Side-chain edits in a nanobody designed against a protein adenylyltransferase

The starting design is a 114-residue nanobody (VHH) that lies across a helix and a strand of its target, a protein adenylyltransferase from Methanomicrobiales. None of these binders has been made or assayed, and all structures and binding effects are predictions.

Target sequence, possibly one domain of the protein: MSPHAHKECNALSLASFLQILSTALPDLQKRFKVREIGIVGSYARGEETAESDIDILVDFSEPIGWEVVDLKEHLEDLLSHKVDLILKGGITNRPRLFQAMTRDVVYVEA

Starting binder: QVQLVESGGGLVQAGGSLRLSCAASGSVSNILVMGWYRQAPGKQRELVAAIFNYGELRYADSVKGRFTLSRDNAKNTVYLQMNSLKPEDTAVYYCNVIQDMNYWGQGTQVTVSS

Residues are numbered sequentially along each chain, without an antibody numbering scheme. The binder's CDR2 surrounds target Trp66 at the start of the helix, while CDR3 forms backbone hydrogen bonds with the strand running from target Asp84 to Leu87. Framework residues meet target Lys72, Glu76, Lys82 and Asp84. Each variant is built on and compared with the baseline, the best design up to that point.

1. With N102G, predicted target binding is greatly diminished. In CDR3, binder Asn102 rests against target Lys72 and Asp84 and hydrogen-bonds to the backbone of target Leu85. The glycine variant cannot be placed reliably on the target. Removing the side chain probably sacrifices polar contact and also loosens the loop.

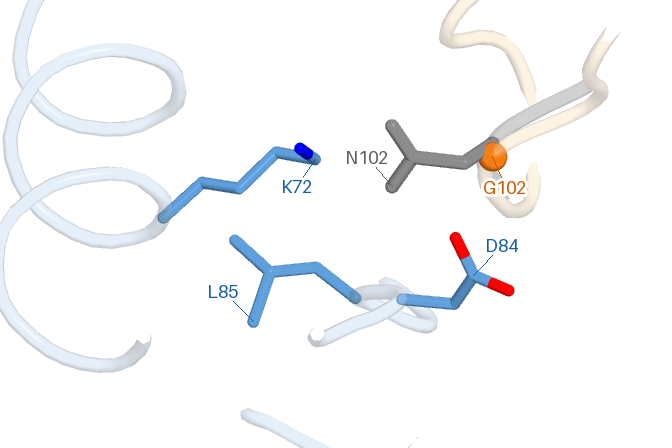
N102G near target Lys72, Asp84 and Leu85, with the old side chain gray, the new one orange and target residues blue. Here and below, any dashes link polar atoms that lie close in one sampled model; the text follows the consensus of the predictions, so the two can differ.

2. Predicted affinity after A50F, E56L and M101I stands far below that of the baseline. Binder Ala50 and Glu56 in CDR2 both touch target Trp66, the glutamate also through a hydrogen bond, while binder Met101 in CDR3 lies against target Ile86 and Leu97. The variant has no dependable bound arrangement. Crowding or the loss of a polar partner at the tryptophan could contribute, but the edits cannot be judged separately.

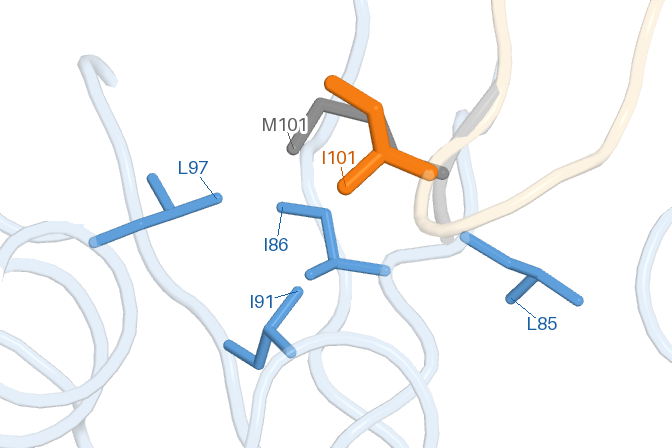
M101I laid onto the earlier design's pose, with target Leu85, Ile86, Ile91 and Leu97.

3. Given L32Y, the variant is expected to fall short of the baseline in binding the target. Binder Leu32 in CDR1 only grazes target Leu87, and with tyrosine the binder's position becomes uncertain. So marginal a contact does little to explain the loss, although a rigid ring may be hard to accommodate.

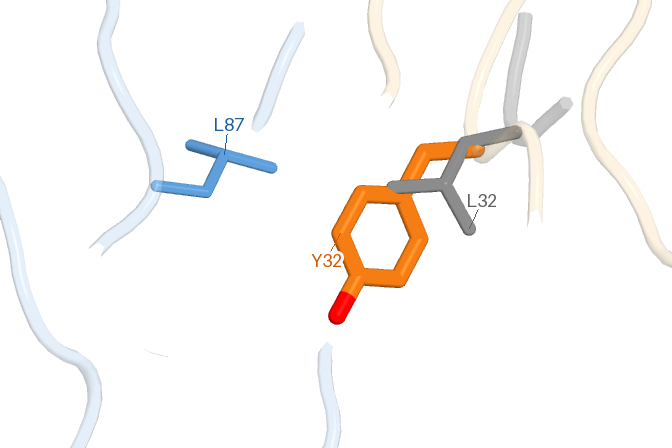
L32Y beside target Leu87.

4. The binder with R58H, I98F and M101N is predicted to underperform the baseline by a wide margin. In CDR2, binder Arg58 leans on target Trp66 and forms a salt bridge with target Asp70. In CDR3, binder Ile98 meets target Val68, and binder Met101 covers target Ile86 and Leu97. No trustworthy complex emerges. Histidine, shorter and mostly uncharged, is unlikely to keep the salt bridge, but any of the edits could be responsible.

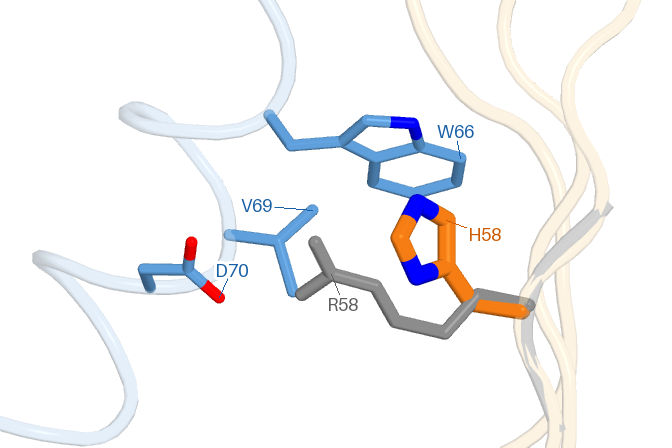
R58H laid onto the earlier design's pose, with target Trp66, Val69 and Asp70.

5. For the L32F variant, the computed strength of binding shrinks sharply. Phenylalanine replaces the binder leucine that brushes target Leu87, and the docking is again unresolved. Since both aromatic replacements lose ground, the ring is a likelier difficulty than the hydroxyl of tyrosine.

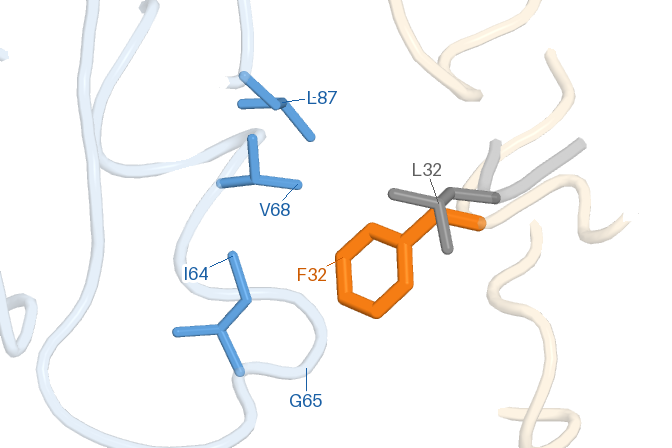
L32F with target Ile64, Gly65, Val68 and Leu87.

6. With Y103E, modelled target binding is much diminished. Binder Tyr103 in CDR3 makes only glancing contact with target Arg94. Glutamate might seem a natural partner for arginine, yet the variant finds no convincing placement. The contacts do not explain this, and the tyrosine may instead help to support its own loop.

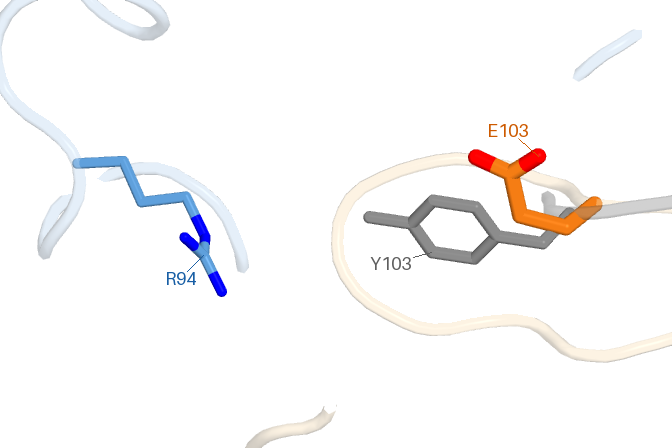
Y103E beside target Arg94.

7. Predicted affinity after R58Y stands far below that of the baseline. Binder Arg58 combines a long side chain lying along target Trp66 with a positive charge facing target Asp70. Tyrosine could offer a surface to the tryptophan but cannot supply the charge, and its binding geometry remains undetermined. This single edit suggests that the salt bridge matters.

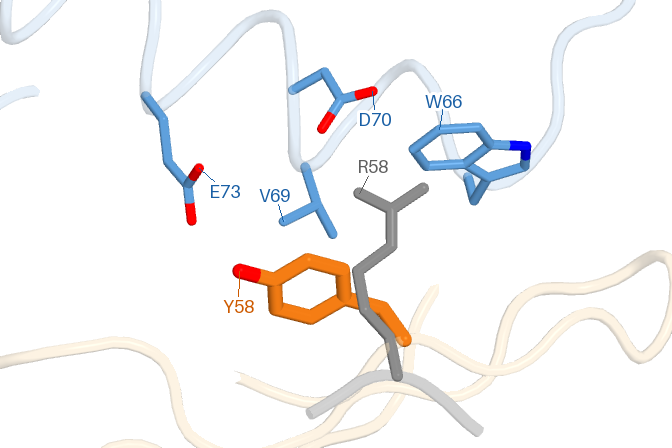
R58Y with target Trp66, Val69, Asp70 and Glu73.

8. Given V33M, A50P and D100N, the variant is expected to fall far short of the baseline in binding. Binder Val33 in CDR1 touches target Val69, and binder Ala50 touches target Trp66. Binder Asp100 in CDR3 shares a backbone hydrogen bond with target Leu87, sits against target Gly90 and Ile91, and pairs with the charge of target Arg94. The new contacts cannot be read with confidence. Methionine adds bulk, proline restricts the backbone and asparagine removes a charge, so several causes are plausible.

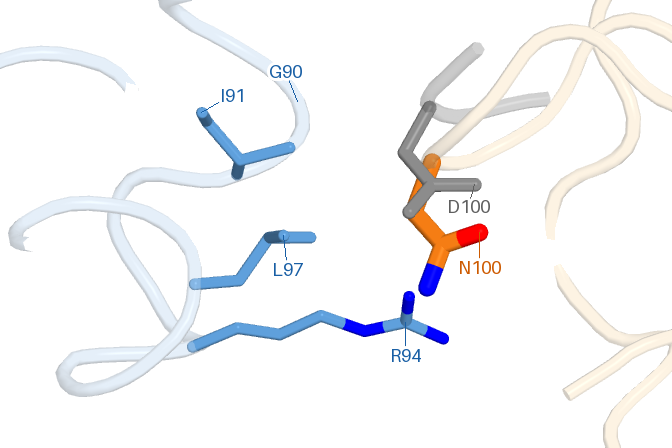
D100N laid onto the earlier design's pose, with target Gly90, Ile91, Arg94 and Leu97.

9. The binder with E56H is predicted to underperform the baseline severely. Binder Glu56 lies against target Trp66 and hydrogen-bonds to it, whereas the histidine variant settles into no credible complex. A flexible carboxylate is a good acceptor for the indole NH, and a shorter, stiffer histidine may be unable to reproduce that geometry.

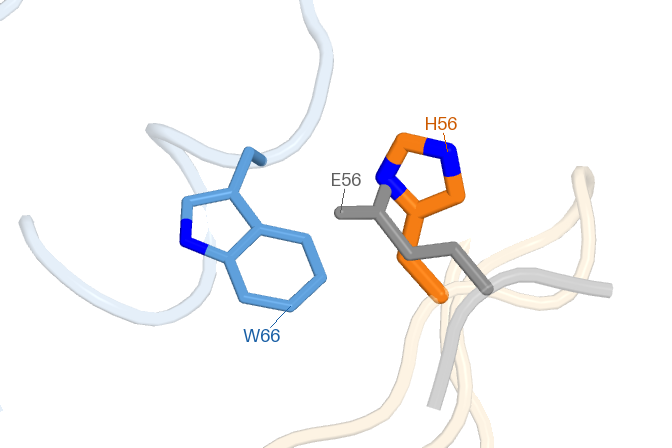
E56H beside target Trp66.

10. For the variant with I98W, M101R and N102Q, the predicted strength of binding grows. Where binder Ile98 meets only target Val68, tryptophan also reaches target Lys72, Leu85 and Leu87, bridging helix and strand. Binder Arg101 keeps methionine's contact with target Ile86, gives up target Leu97, and forms salt bridges with target Asp55 and Asp84. Binder Gln102 relinquishes asparagine's contacts with the strand but stays against target Lys72 and now hydrogen-bonds to it. Elsewhere, the binder loses Val33's contact with target Val69, Gln39's hydrogen bond to target Lys82, and the presumably unfavorable closeness of Arg45 to target Lys72. Fuller packing and better charge matching may both help, though no edit can take sole credit. This variant becomes the baseline.

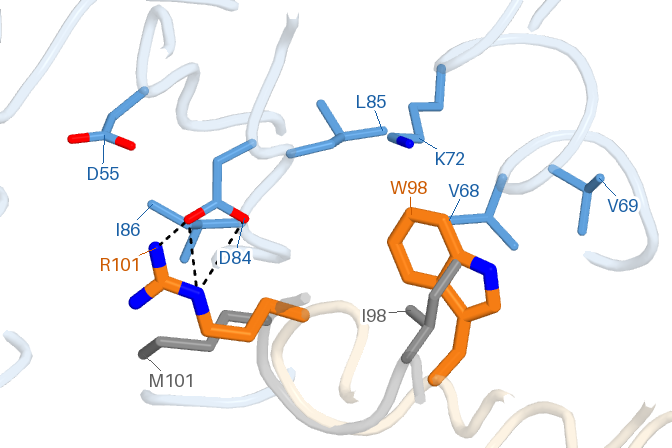
M101R and I98W with target Asp55, Val68, Val69, Lys72, Asp84, Leu85 and Ile86.

11. With V33N, predicted target binding is diminished. Valine and asparagine at this binder position both merely skim target Val68, but binder Asp100 loses its contact with target Gly90. The local contacts explain little, although a polar amide may be poorly suited to such nonpolar surroundings.

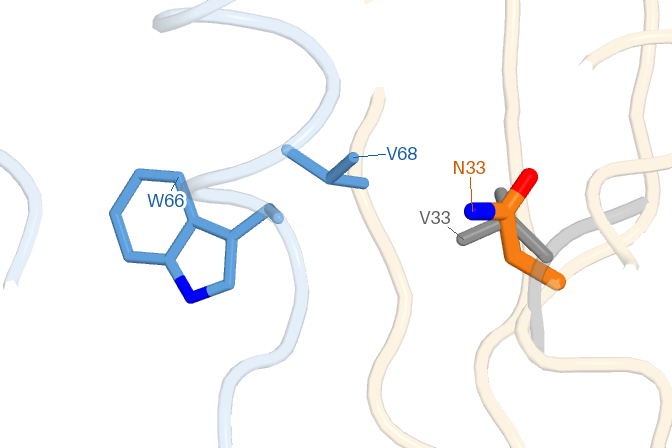
V33N with target Trp66 and Val68.

12. Computed affinity after A50Y stands far below that of the baseline. Binder Tyr50 retains alanine's contact with target Trp66 and adds target Val69, while binder Gln102 loses its hydrogen bond to target Lys72. The ring may wedge against the helix and shift the wider interface, so that extra local contact comes at a net cost.

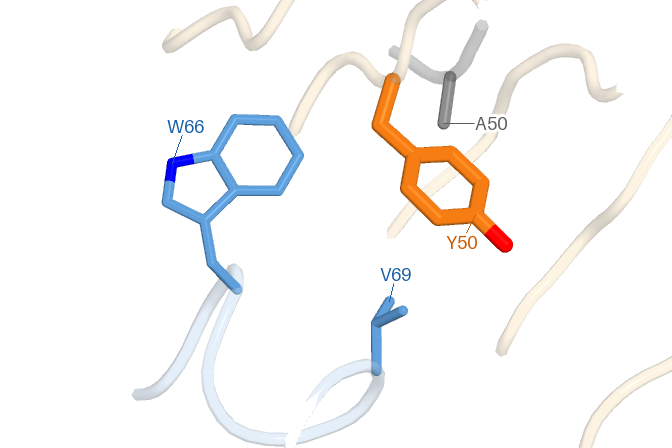
A50Y with target Trp66 and Val69.

13. Given G55A, the variant is expected to surpass the baseline in binding the target. Neither glycine nor alanine at this binder CDR2 position makes lasting contact with the target, so the contacts do not account for the gain. Alanine has less backbone freedom and may steady the loop. The edit is carried into the baseline.

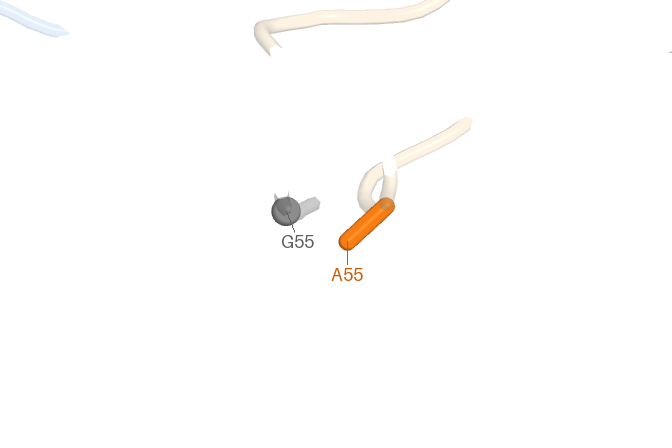
G55A, with no target residue close enough to be drawn.

14. The binder with F52N is predicted to outbind the baseline by a large margin. Binder Phe52 in CDR2 covers target Gly65 and Trp66, whereas asparagine touches only Trp66. Its neighbors gain contacts: binder Asn53 hydrogen-bonds to the backbone of target Ile64, and binder Tyr54 settles against target Gly65. The smaller side chain seems to let CDR2 approach the target loop leading into the helix. The baseline now includes F52N.

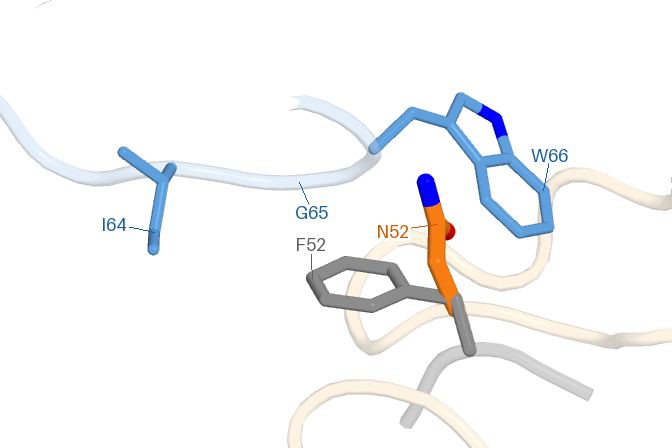
F52N with target Ile64, Gly65 and Trp66.

15. For the variant with E56L, R58T and D100W, the modelled strength of binding shrinks. Binder Leu56 loses glutamate's hydrogen bond to target Trp66 and hardly reaches the ring. Binder Thr58 still touches that tryptophan but has no salt bridge with target Asp70. Binder Trp100 keeps the backbone bond to target Leu87 and the contacts with target Gly90 and Ile91, adds target Ile86 and Leu97, and forfeits the salt bridge with target Arg94. The added nonpolar contact apparently fails to repay the polar losses, though the individual costs are unknown.

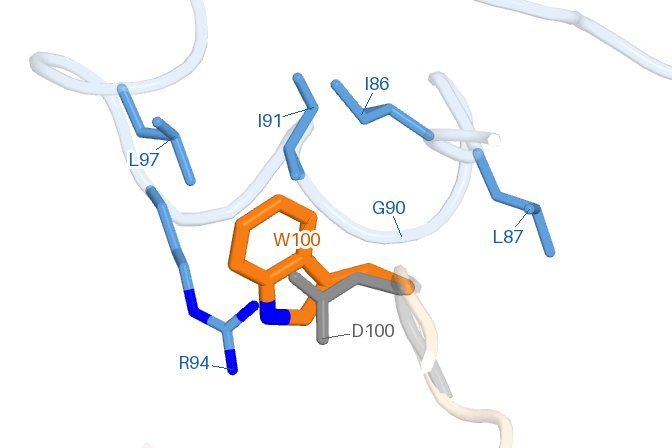
D100W with target Ile86, Leu87, Gly90, Ile91, Arg94 and Leu97.

16. With N53S, predicted target binding is essentially preserved. Binder Asn53 hydrogen-bonds to the backbone of target Ile64, which the shorter serine only just reaches. The bond therefore seems to contribute little by itself. The baseline keeps asparagine.

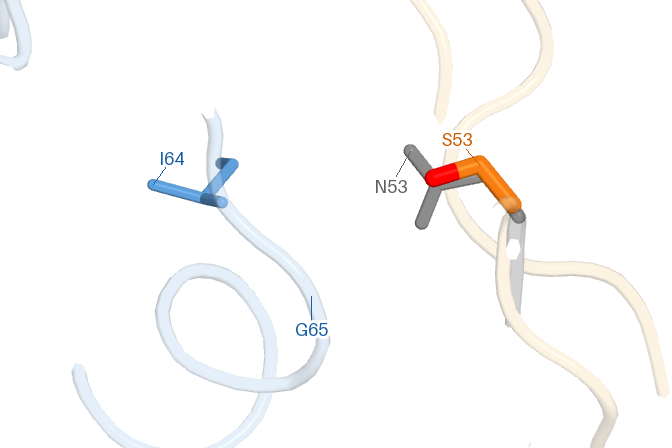
N53S with target Ile64 and Gly65.

17. Predicted affinity after Q102E stands about level with that of the baseline. The binder side chain stays against target Lys72, exchanging a hydrogen bond for a salt bridge. Either polar partner appears adequate, perhaps because the cost of shedding water offsets the added attraction. Glutamine is retained.

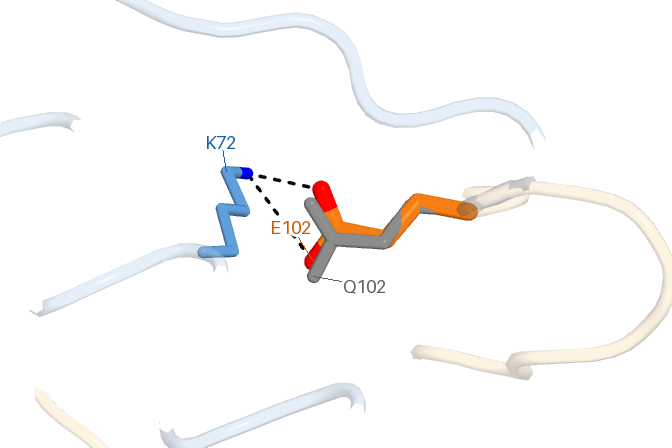
Q102E beside target Lys72.

18. Given N53D, the variant is expected to roughly equal the baseline in binding. Binder Asp53 loses asparagine's bond to the backbone of target Ile64 and holds no stable target contact, while binder Asn52 gains contact with target Gly65. As with serine, the bond appears dispensable, and the baseline is unchanged.

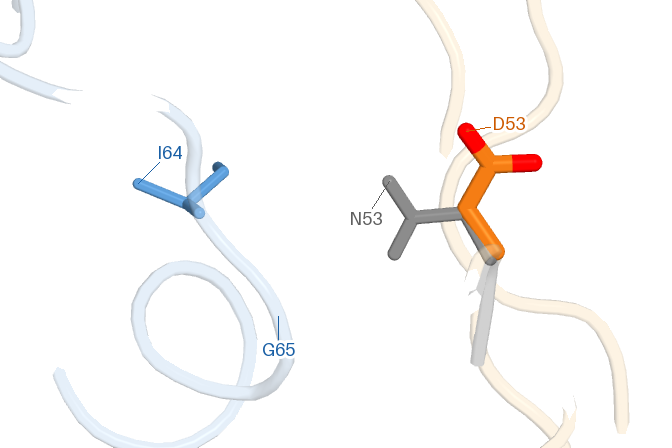
N53D with target Ile64 and Gly65.

The best design overall is variant 14, which carries F52N, G55A, I98W, M101R and N102Q. It is predicted to bind far better than the starting design, with a confidently modelled interface. In that complex, binder Arg101 retains its salt bridge with target Asp84, and binder Val33 touches target Trp66 and Val69. Binder Leu32 meets target Ile64, and binder Gln1 hydrogen-bonds to target Arg94.

Final binder: QVQLVESGGGLVQAGGSLRLSCAASGSVSNILVMGWYRQAPGKQRELVAAINNYAELRYADSVKGRFTLSRDNAKNTVYLQMNSLKPEDTAVYYCNVWQDRQYWGQGTQVTVSS

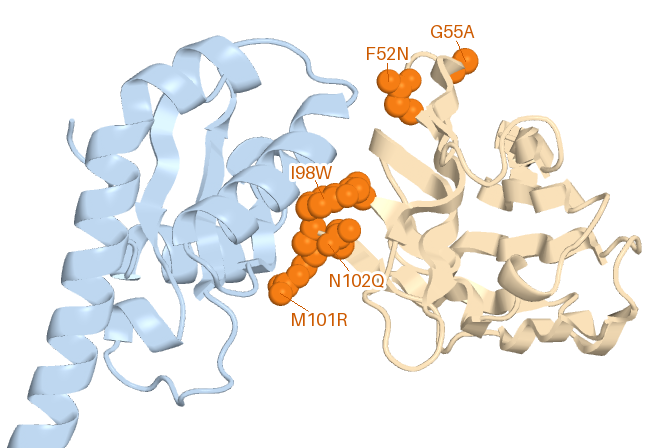
The whole final complex, with the target pale blue, the binder pale orange and side chains that differ from the start as orange spheres.

The predictions favor a binder that encloses target Trp66 without crowding it. This means a small alanine at binder position 50, asparagine at 52, glutamate at 56 to accept a hydrogen bond, and arginine at 58 to reach target Asp70. Alanine is preferred to glycine at binder position 55, while position 53 tolerates asparagine, serine or aspartate.

In the binder's CDR3, the favored combination has tryptophan at 98 spanning helix and strand, aspartate at 100 facing target Arg94, arginine at 101 facing target Asp84, and glutamine or glutamate at 102 facing target Lys72. The evidence for positions 98, 100 and 101 comes only from combined edits. The predictions argue against aromatic rings at binder positions 32, 50 and 52, asparagine at 33, glycine at 102 and glutamate at 103, and against trading the polar contacts of 56 and 58 for other side chains.